Edits to a minibinder against pyrimidine 5'-nucleotidase

The target is pyrimidine 5'-nucleotidase from Alphaproteobacteria.

Target sequence: MSVFMSQSNKPSPNKSTISNLFNAETWIFDLDNTLYSVKTNLFSQIDWKMTQFVSEHLKLELEEARLLQKQYFKQFGTTMRGMMKLHNVNPKVFLNYVHDIDLTPILRQPQLNTALESLPGRKVIFTNASKPHARRIICRLGIEAHFQAIFDIVDSEYLPKPAPQTYKKLCHDLIIDPTRAVMVDDMVGNLEPAYNMGMKTVLIDTGIEWSPNNNSATHINYSVKNLARWLSKLTPENIKKRT

Starting binder sequence: MSSLEEQLEDHEELLAILIKLFLKAFKELIKAINSGASGKSYEKYKAKFQRIFPILIEELDQYIRLLEQISS

Backbone model:
């Protein structure tokens, strides 16, 4: 797998640039489709659970519930936020219901564990999911011990990425200097507020063909397909071998 | 301006969905009443109507407030 570095004046990575990235004070990782592969297809289970919740709560046929689910996602950023604002849904009840899914596709990731162990600085998770859901996944991946904090949708007061306010809250609550931080996410739009605050941004390229226009986004510093392999190449020993 | 236009569009799209759901629920409730106003069908469509109608009214009010903000 190759690491893609897209800068207007310096498309190729160099030893100094990569070394500076290795020494970031804080690494901020998205959870879903970032710390584990999109191939696990966990989101389709969650997506179906959301349709079921809306259908049962509002006494709607599944097709009708799906229309509202998608409209609320578009209009409020998440289906949950629409259900909270318009239907007085308790968000903890919603989160417990939709995250009650089959996690057996999540397998241990020893290469990622080793890469995270070798990566200095503080590591945190920034997720639109719940903290219990995140903990179950990183436990199954075998990487839980590396993360000092999980900043979840409850911590963000139910305002999801990419709302800039939640990035400010993340940095305030966890005492993160954004100019000394790196954010890793699989969604192009989620990296823009981080970039605007001065973070270095890493896109996980999931290979989804219908993905929005992200092939020339200026707010993406690095685009990678294999997070574990890319992180392992950042160590000083591996940086020396590259030159 | 484009953010305000997007907000108006989102509200209009949500209102269109809610109006469709309201009319369907209303029609089914009337059918159930004409069949005796009791039983599972009546209770199902009564509950659906009662959940959708207040939301439609609230969204219409919010849409009107947004239009007033733009014209002031």
């Amino acid at each position: 797998m190759s690491v893609f570095m897209s800068q207007s004046n310096k498309p190729s990575p160099n030893k100094s640039t990569i070394s500076n990235l290795f020494n970031a004070e804080t690494w901020i990782f998205d959870l879903d489709n970032t710390l584990y592969s999109v191939k696990t297809n966990l989101f389709s289970q969650i997506d179906w659970k959301m349709t079921q919740f809306v259908s049962e709560h509002l006494k709607l046929e599944l097709e009708e519930a799906r229309l509202l689910q998608k409209q609320y996602f578009k209009q409020f950023g998440t289906t949950m936020r629409g259900m909270m604002k318009l239907h007085n849904v308790n968000p903890k009840v919603f989160l417990n219901y939709v995250h009650d899914i089959d996690l057996t596709p999540i397998l241990r990731q020893p290469q990622l564990n080793t890469a995270l162990e070798s990566l200095p600085g503080r590591k945190v998770i920034f997720t639109n999911a719940s903290k219990p859901h995140a903990r179950r996944i990183i436990c199954r991946l075998g990487i839980e011990a590396h993360f000092q904090a999980i900043f979840d949708i409850v911590d963000s007061e139910y305002l999801p990425k990419p709302a800039p306010q939640t990035y400010k809250k993340l940095c305030h609550d966890l005492i993160i200097d954004p100019t000394r931080a790196v954010m890793v996410d699989d969604m192009v739009g989620n990296l823009e507020p981080a970039y605007n605050m001065g973070m270095k941004t890493v896109l996980i390229d999931t290979g989804i063909e219908w993905s929005p226009n992200n092939n020339s986004a200026t707010h993406i510093n690095y685009s990678v397909k294999n997070l574990a392999r890319w992180l392992s190449k950042l160590t000083p020993e591996n940086i020396k071998k590259r030159t | 301006m484009s953010s305000l236009e997007e907000q108006l569009e989102d509200h209009e799209e949500l209102l269109a969905i809610l109006i469709k759901l309201f009319l369907k629920a209303f029609k089914e409730l009337i059918k159930a009443i004409n069949s005796g106003a009791s039983g599972k069908s009546y209770e199902k469509y009564k509950a659906k109507f009662q959940r959708i109608f207040p939301i439609l009214i609230e969204e219409l009010d919010q849409y009107i407030r947004l239009l007033e903000q733009i014209s002031s």

All structures and binding changes described here are computed predictions, not measurements.

The binder with E to D at position 13 is predicted to outbind the starting design. Both acids form a salt bridge from the first helix to target K74. The shorter side chain may hold its charge in place with less flexibility, although the contacts show no difference. The edit is kept.

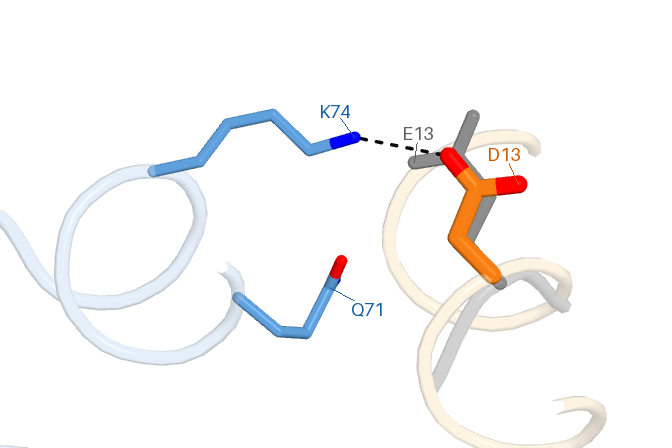
E to D at position 13 is shown near target Q71 and K74, with the old side chain gray, the new one orange and target residues blue. Only one of the repeated predictions is pictured each time, with dashes for its possible hydrogen bonds; the text follows the consensus of the predictions, so the two can differ.

R to L at position 51, in the second helix, is predicted to be binding-neutral. Arginine rests against target L58, and leucine reaches both L58 and K59. Binder A47 also meets target K59, while binder K24 stops packing against target E64. These changes may offset one another, and R51 stays.

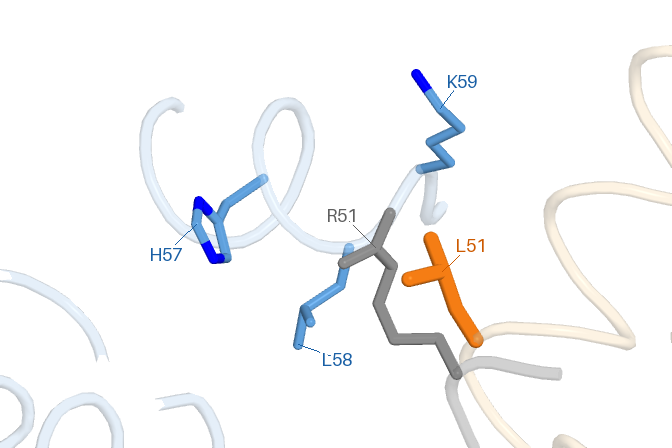
R to L at position 51 is shown with target H57, L58 and K59.

Carrying M to S at position 1, L to F at position 21 and L to I at position 60, the binder is modelled to bind like the best design so far. Positions 1 and 60 have no lasting target contact. F21 retains the leucine's contacts with target L60 and E64 but exchanges L68 for L67. The binder shifts, with its D10 trading earlier contacts for a hydrogen bond to target Q75 and packing against F76. None of the edits is kept.

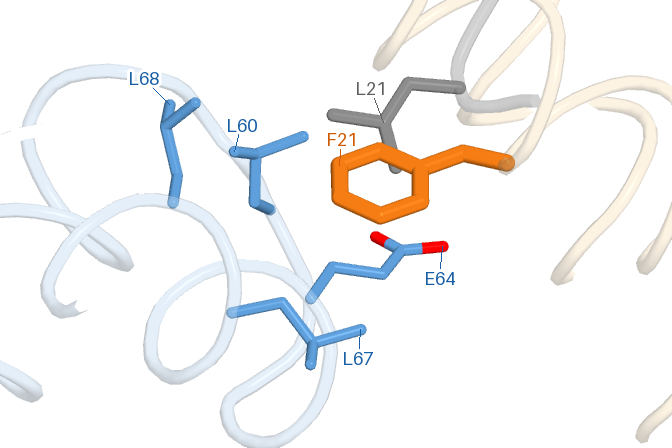
L to F at position 21 is shown with target L60, E64, L67 and L68.

Predicted affinity improves after Q to R at position 62. The glutamine makes no consistent contact from the second helix, whereas the longer arginine grazes target L86. So light a contact does not clearly account for the gain. R62 is carried forward.

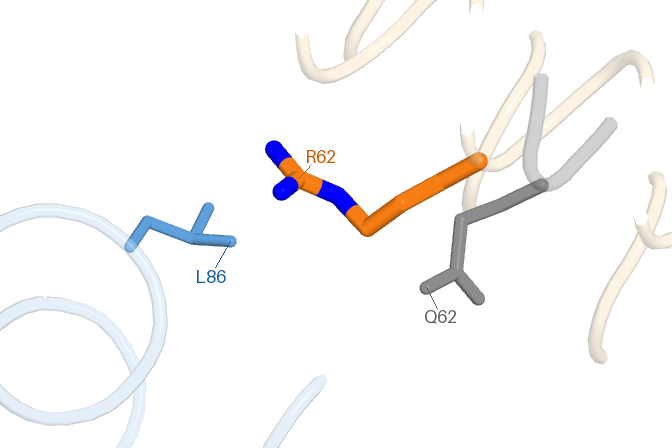
Q to R at position 62 is shown with target L86.

Given D to F at position 10, D to K at position 13 and K to L at position 24, the mutant is expected to fall far short of the best design so far in binding. It has no reliable placement on the target. Previously, binder D10 lay against target Q75, D13 paired with target K74, and K24 paired with target E64. Putting a positive charge opposite K74 and removing one opposite E64 could both hurt, but the effects cannot be separated. The edits are dropped.

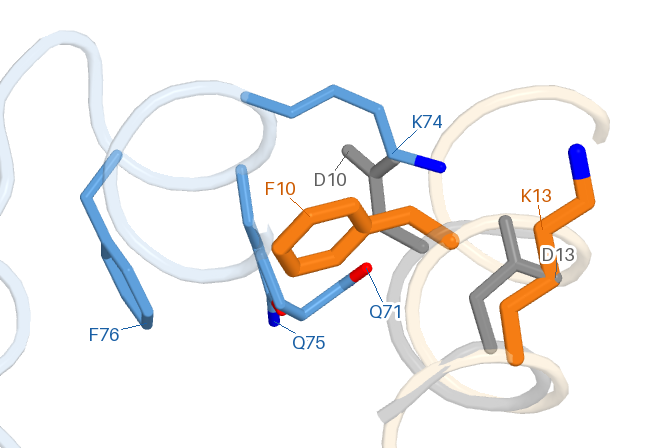
D to F at position 10 and D to K at position 13 are laid onto the earlier pose, with target Q71, K74, Q75 and F76.

The binder with L to S at position 14 is predicted to bind far more weakly than the best design so far. Leucine packs from the first helix against target Q71 and Y72, and with serine the complex cannot be modelled with confidence. A small polar group probably leaves this surface uncovered, which points to L14 as a hydrophobic anchor. The leucine stays.

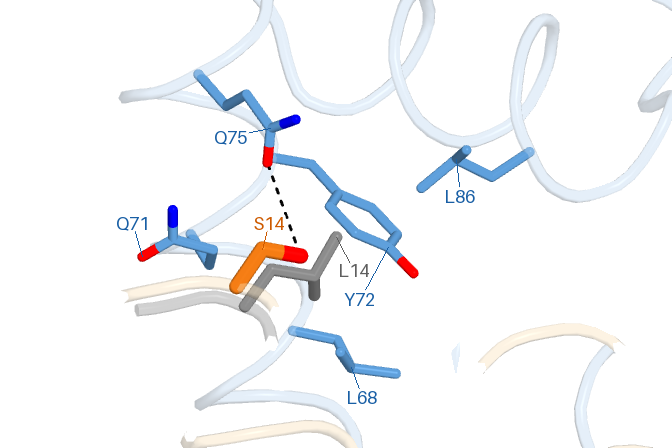
L to S at position 14 is shown with target L68, Q71, Y72, Q75 and L86.

Together, K to W at position 48, R to Y at position 51 and I to H at position 55 severely hinder predicted binding. The original residues line the second helix, with K48 meeting target L60 and E64, R51 meeting L58, and I55 meeting H87. The mutant's position on the target is uncertain. Three rings may crowd this face, and the salt bridge to E64 can no longer form, but no single edit can be blamed. All are discarded.

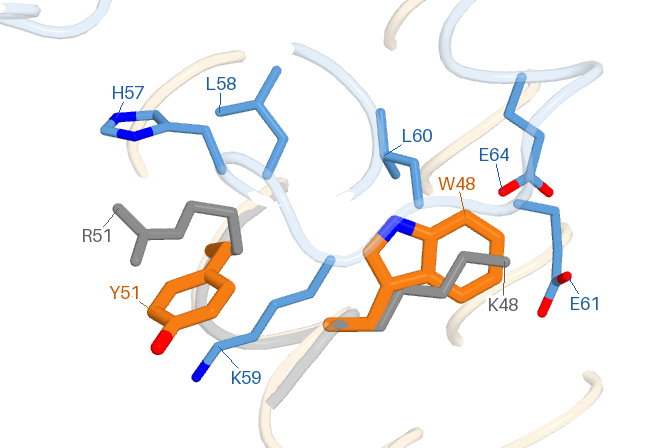
K to W at position 48 and R to Y at position 51 are laid onto the earlier pose, with target H57 through E61 and E64.

Carrying R to W at position 62, the binder is modelled to bind much worse than the best design so far. The arginine's light touch on target L86 gives way to a complex with no dependable arrangement. Since glutamine and arginine are both accommodated, the site may suit a flexible polar chain better than a broad, rigid ring. R62 remains.

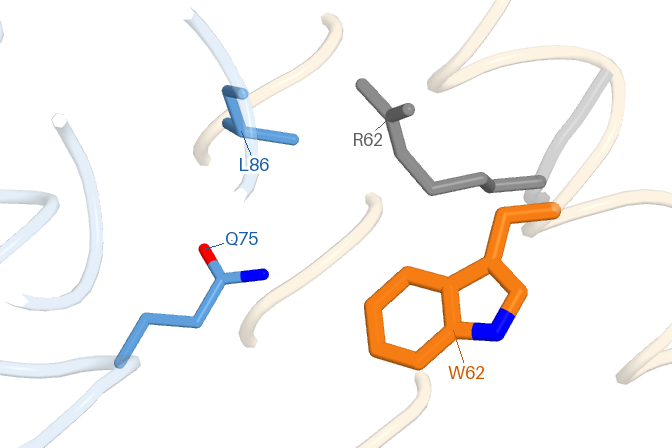
R to W at position 62 is shown with target Q75 and L86.

Predicted affinity falls sharply after D to Q at position 10, L to H at position 14 and E to L at position 59. Binder D10 and L14 had covered target Q71, Y72 and Q75, with binder E59 just reaching Q75. No trustworthy complex emerges. Losing L14 is a plausible cause given the serine result, though the other edits may contribute. None is retained.

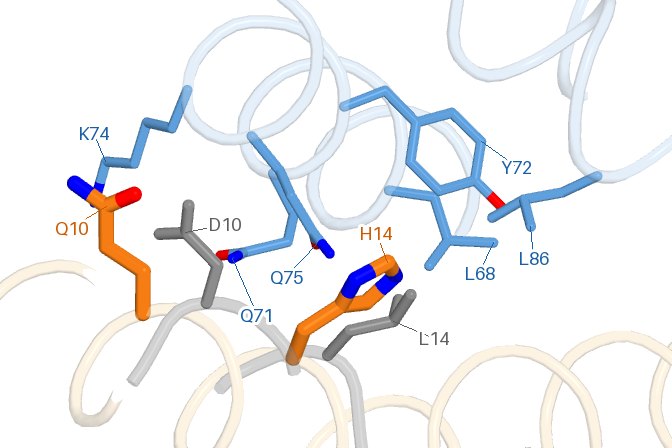
L to H at position 14 and D to Q at position 10 are shown with target L68, Q71, Y72, K74, Q75 and L86.

Given S to K at position 2 and Y to A at position 45, the mutant is expected to surpass the best design so far in binding. Unlike the serine, K2 reaches from the binder's N-terminal loop to hydrogen-bond with the backbone of target K74. Position 45, in the second helix, stays off the interface with either residue. The new bond may help, but an indirect effect of A45 is also possible. Both edits are kept.

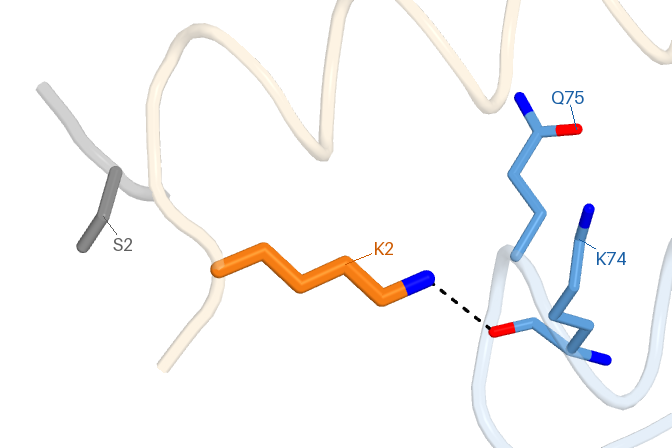
S to K at position 2 is shown with target K74 and Q75, the old binder laid onto the new pose.

The binder with D to L at position 10 is predicted to underperform the best design so far. Leucine preserves the backbone hydrogen bond with target Q71 and the packing against Q75. However, binder K2 loses its bond to target K74, and binder E28 comes close to the like-charged target E64. An acid probably suits the polar surroundings of K74 better than a hydrocarbon does. D10 stays.

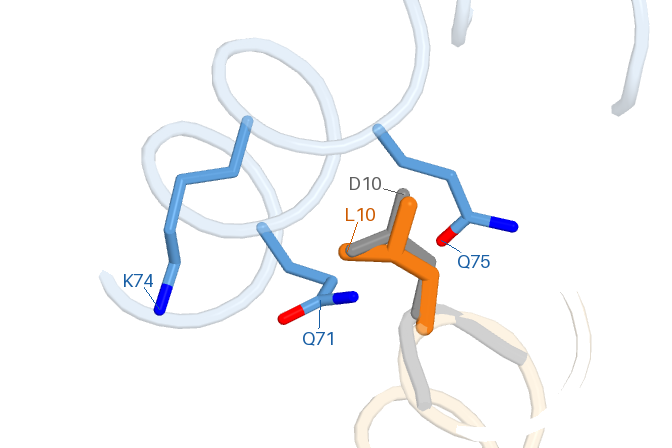
D to L at position 10 is shown with target Q71, K74 and Q75.

In combination, M to S at position 1, K to E at position 40 and I to M at position 55 help predicted binding. Positions 1 and 40 do not engage the target, and M55 lies against target H87 as isoleucine did. Binder K48 gains a salt bridge to target E61, and binder R51 trades packing on target L58 for hydrogen bonds to the backbone of L58 and K59. The unbranched methionine may let the second helix settle differently, but its share of the gain is unknown. All three edits are carried forward.

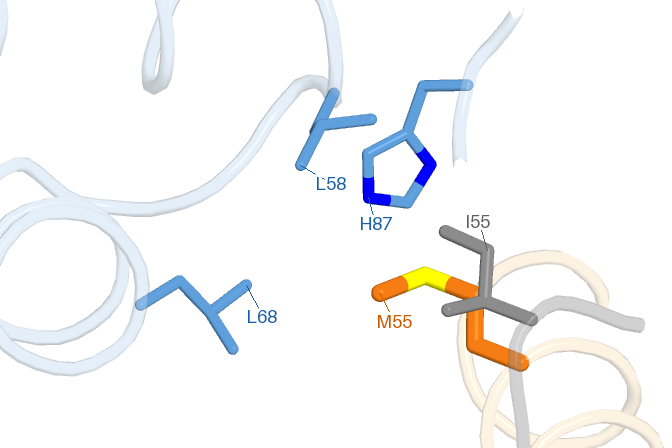
I to M at position 55 is shown with target L58, L68 and H87.

Carrying K to A at position 2, D to N at position 13 and K to R at position 24, the binder is modelled to bind like the best design so far. A2 gives up the backbone bonds to target K74 and Q75, and N13 only brushes Q71 and K74, without a salt bridge. R24 still pairs with target E64, but binder positions 24 and 48 both lose target E61. The contacts of K2 and D13 thus appear dispensable in this combination. The edits are not adopted.

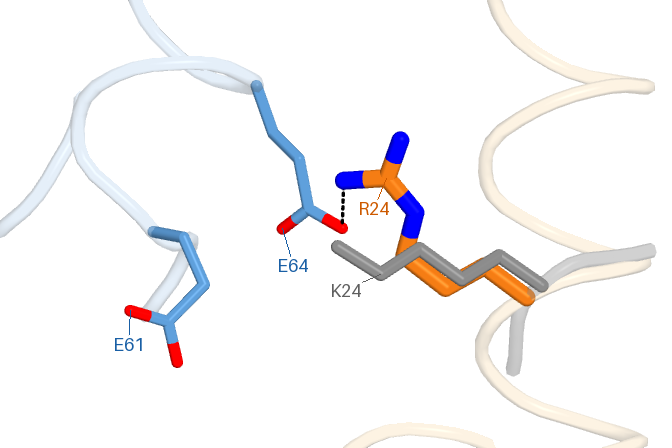
K to R at position 24 is shown with target E61 and E64.

Predicted affinity is essentially unchanged after K to R at position 24 alone. Lysine bridges target E61 and E64, while arginine bridges E63 and E64. Binder K48 loses its pairing with target E61, but an unfavorable approach of binder E28 to E61 also disappears. Either positive residue seems to suit this acidic patch, and K24 stays.

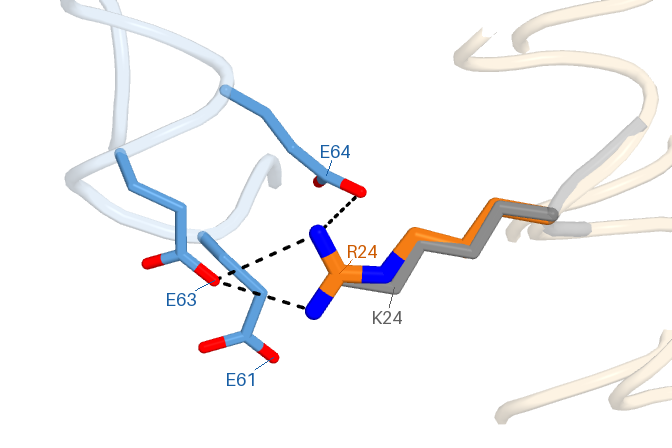
K to R at position 24 is shown with target E61, E63 and E64.

Given L to Y at position 18, in the first helix, the mutant is expected to equal the best design so far in binding. Leucine scarcely reaches target L68, whereas tyrosine packs against it and hydrogen-bonds to target Y72. Losses on the second helix may cancel this benefit, as binder K48 parts from target E61 and binder I52 from target L60. L18 is retained.

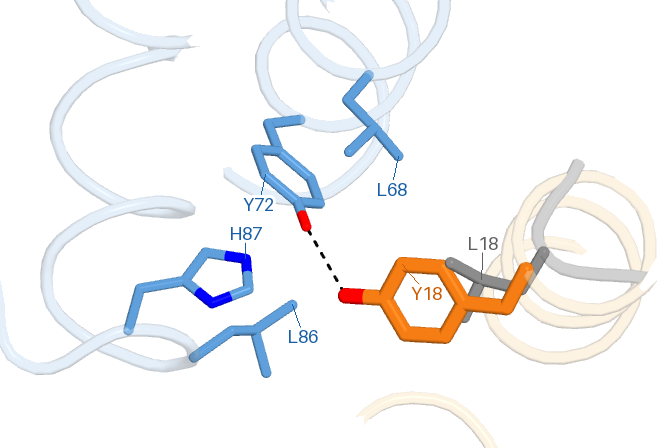
L to Y at position 18 is shown with target L68, Y72, L86 and H87.

The binder with K to H at position 20, L to Y at position 21 and M to R at position 55 is predicted to bind far worse than the best design so far. Before the edits, binder K20 skims target L67, L21 rests on E64 and M55 on H87. Afterwards, the binder has no well-defined placement. Charge at position 55 may be costly near the target's leucines, but the other edits could also be responsible. All are dropped.

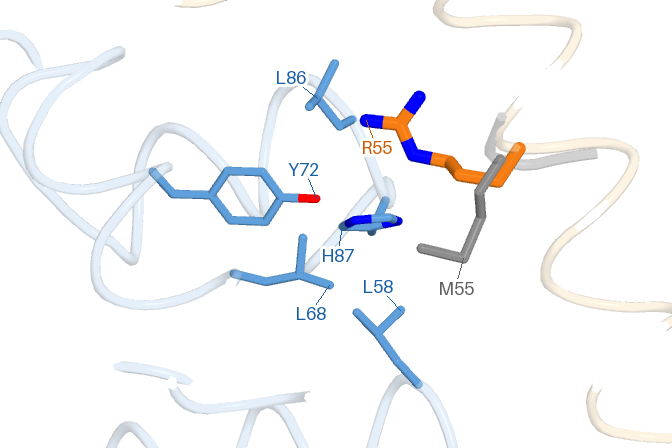
M to R at position 55 is laid onto the earlier pose, with target L58, L68, Y72, L86 and H87.

The best design overall carries S1, K2, D13, E40, A45, M55 and R62. It is predicted to bind far better than the starting design, and its interface is modelled with confidence.

Final binder sequence: SKSLEEQLEDHEDLLAILIKLFLKAFKELIKAINSGASGESYEKAKAKFQRIFPMLIEELDRYIRLLEQISS

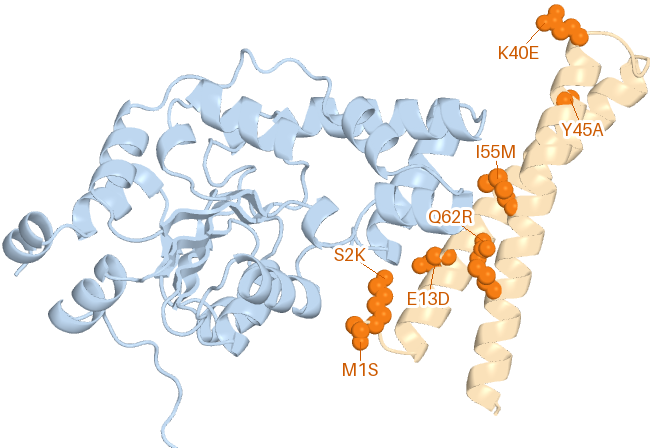
The final complex is shown with the target pale blue, the binder pale orange and the side chains that differ from the start as orange spheres.

The predictions favor a nonpolar center on the binder, with L14 against target Q71 and Y72, I17 against L67, L68 and Q71, and I52 and M55 against L60 and H87. Around it, they favor aspartates at binder positions 10 and 13 facing target K74, though asparagine at 13 is tolerated in one combination. Positive residues at binder positions 24 and 48 suit target E61 and E64, and arginine is preferred at 62 beside target L86. Binder K2 and R51 add hydrogen bonds to the target backbone but appear replaceable. The predictions argue most clearly against a small polar residue at 14, tryptophan at 62 and leucine at 10. Reversing the charge at 13, or putting rings at 48, 51 and 55, also looks risky, although that evidence comes only from combined edits.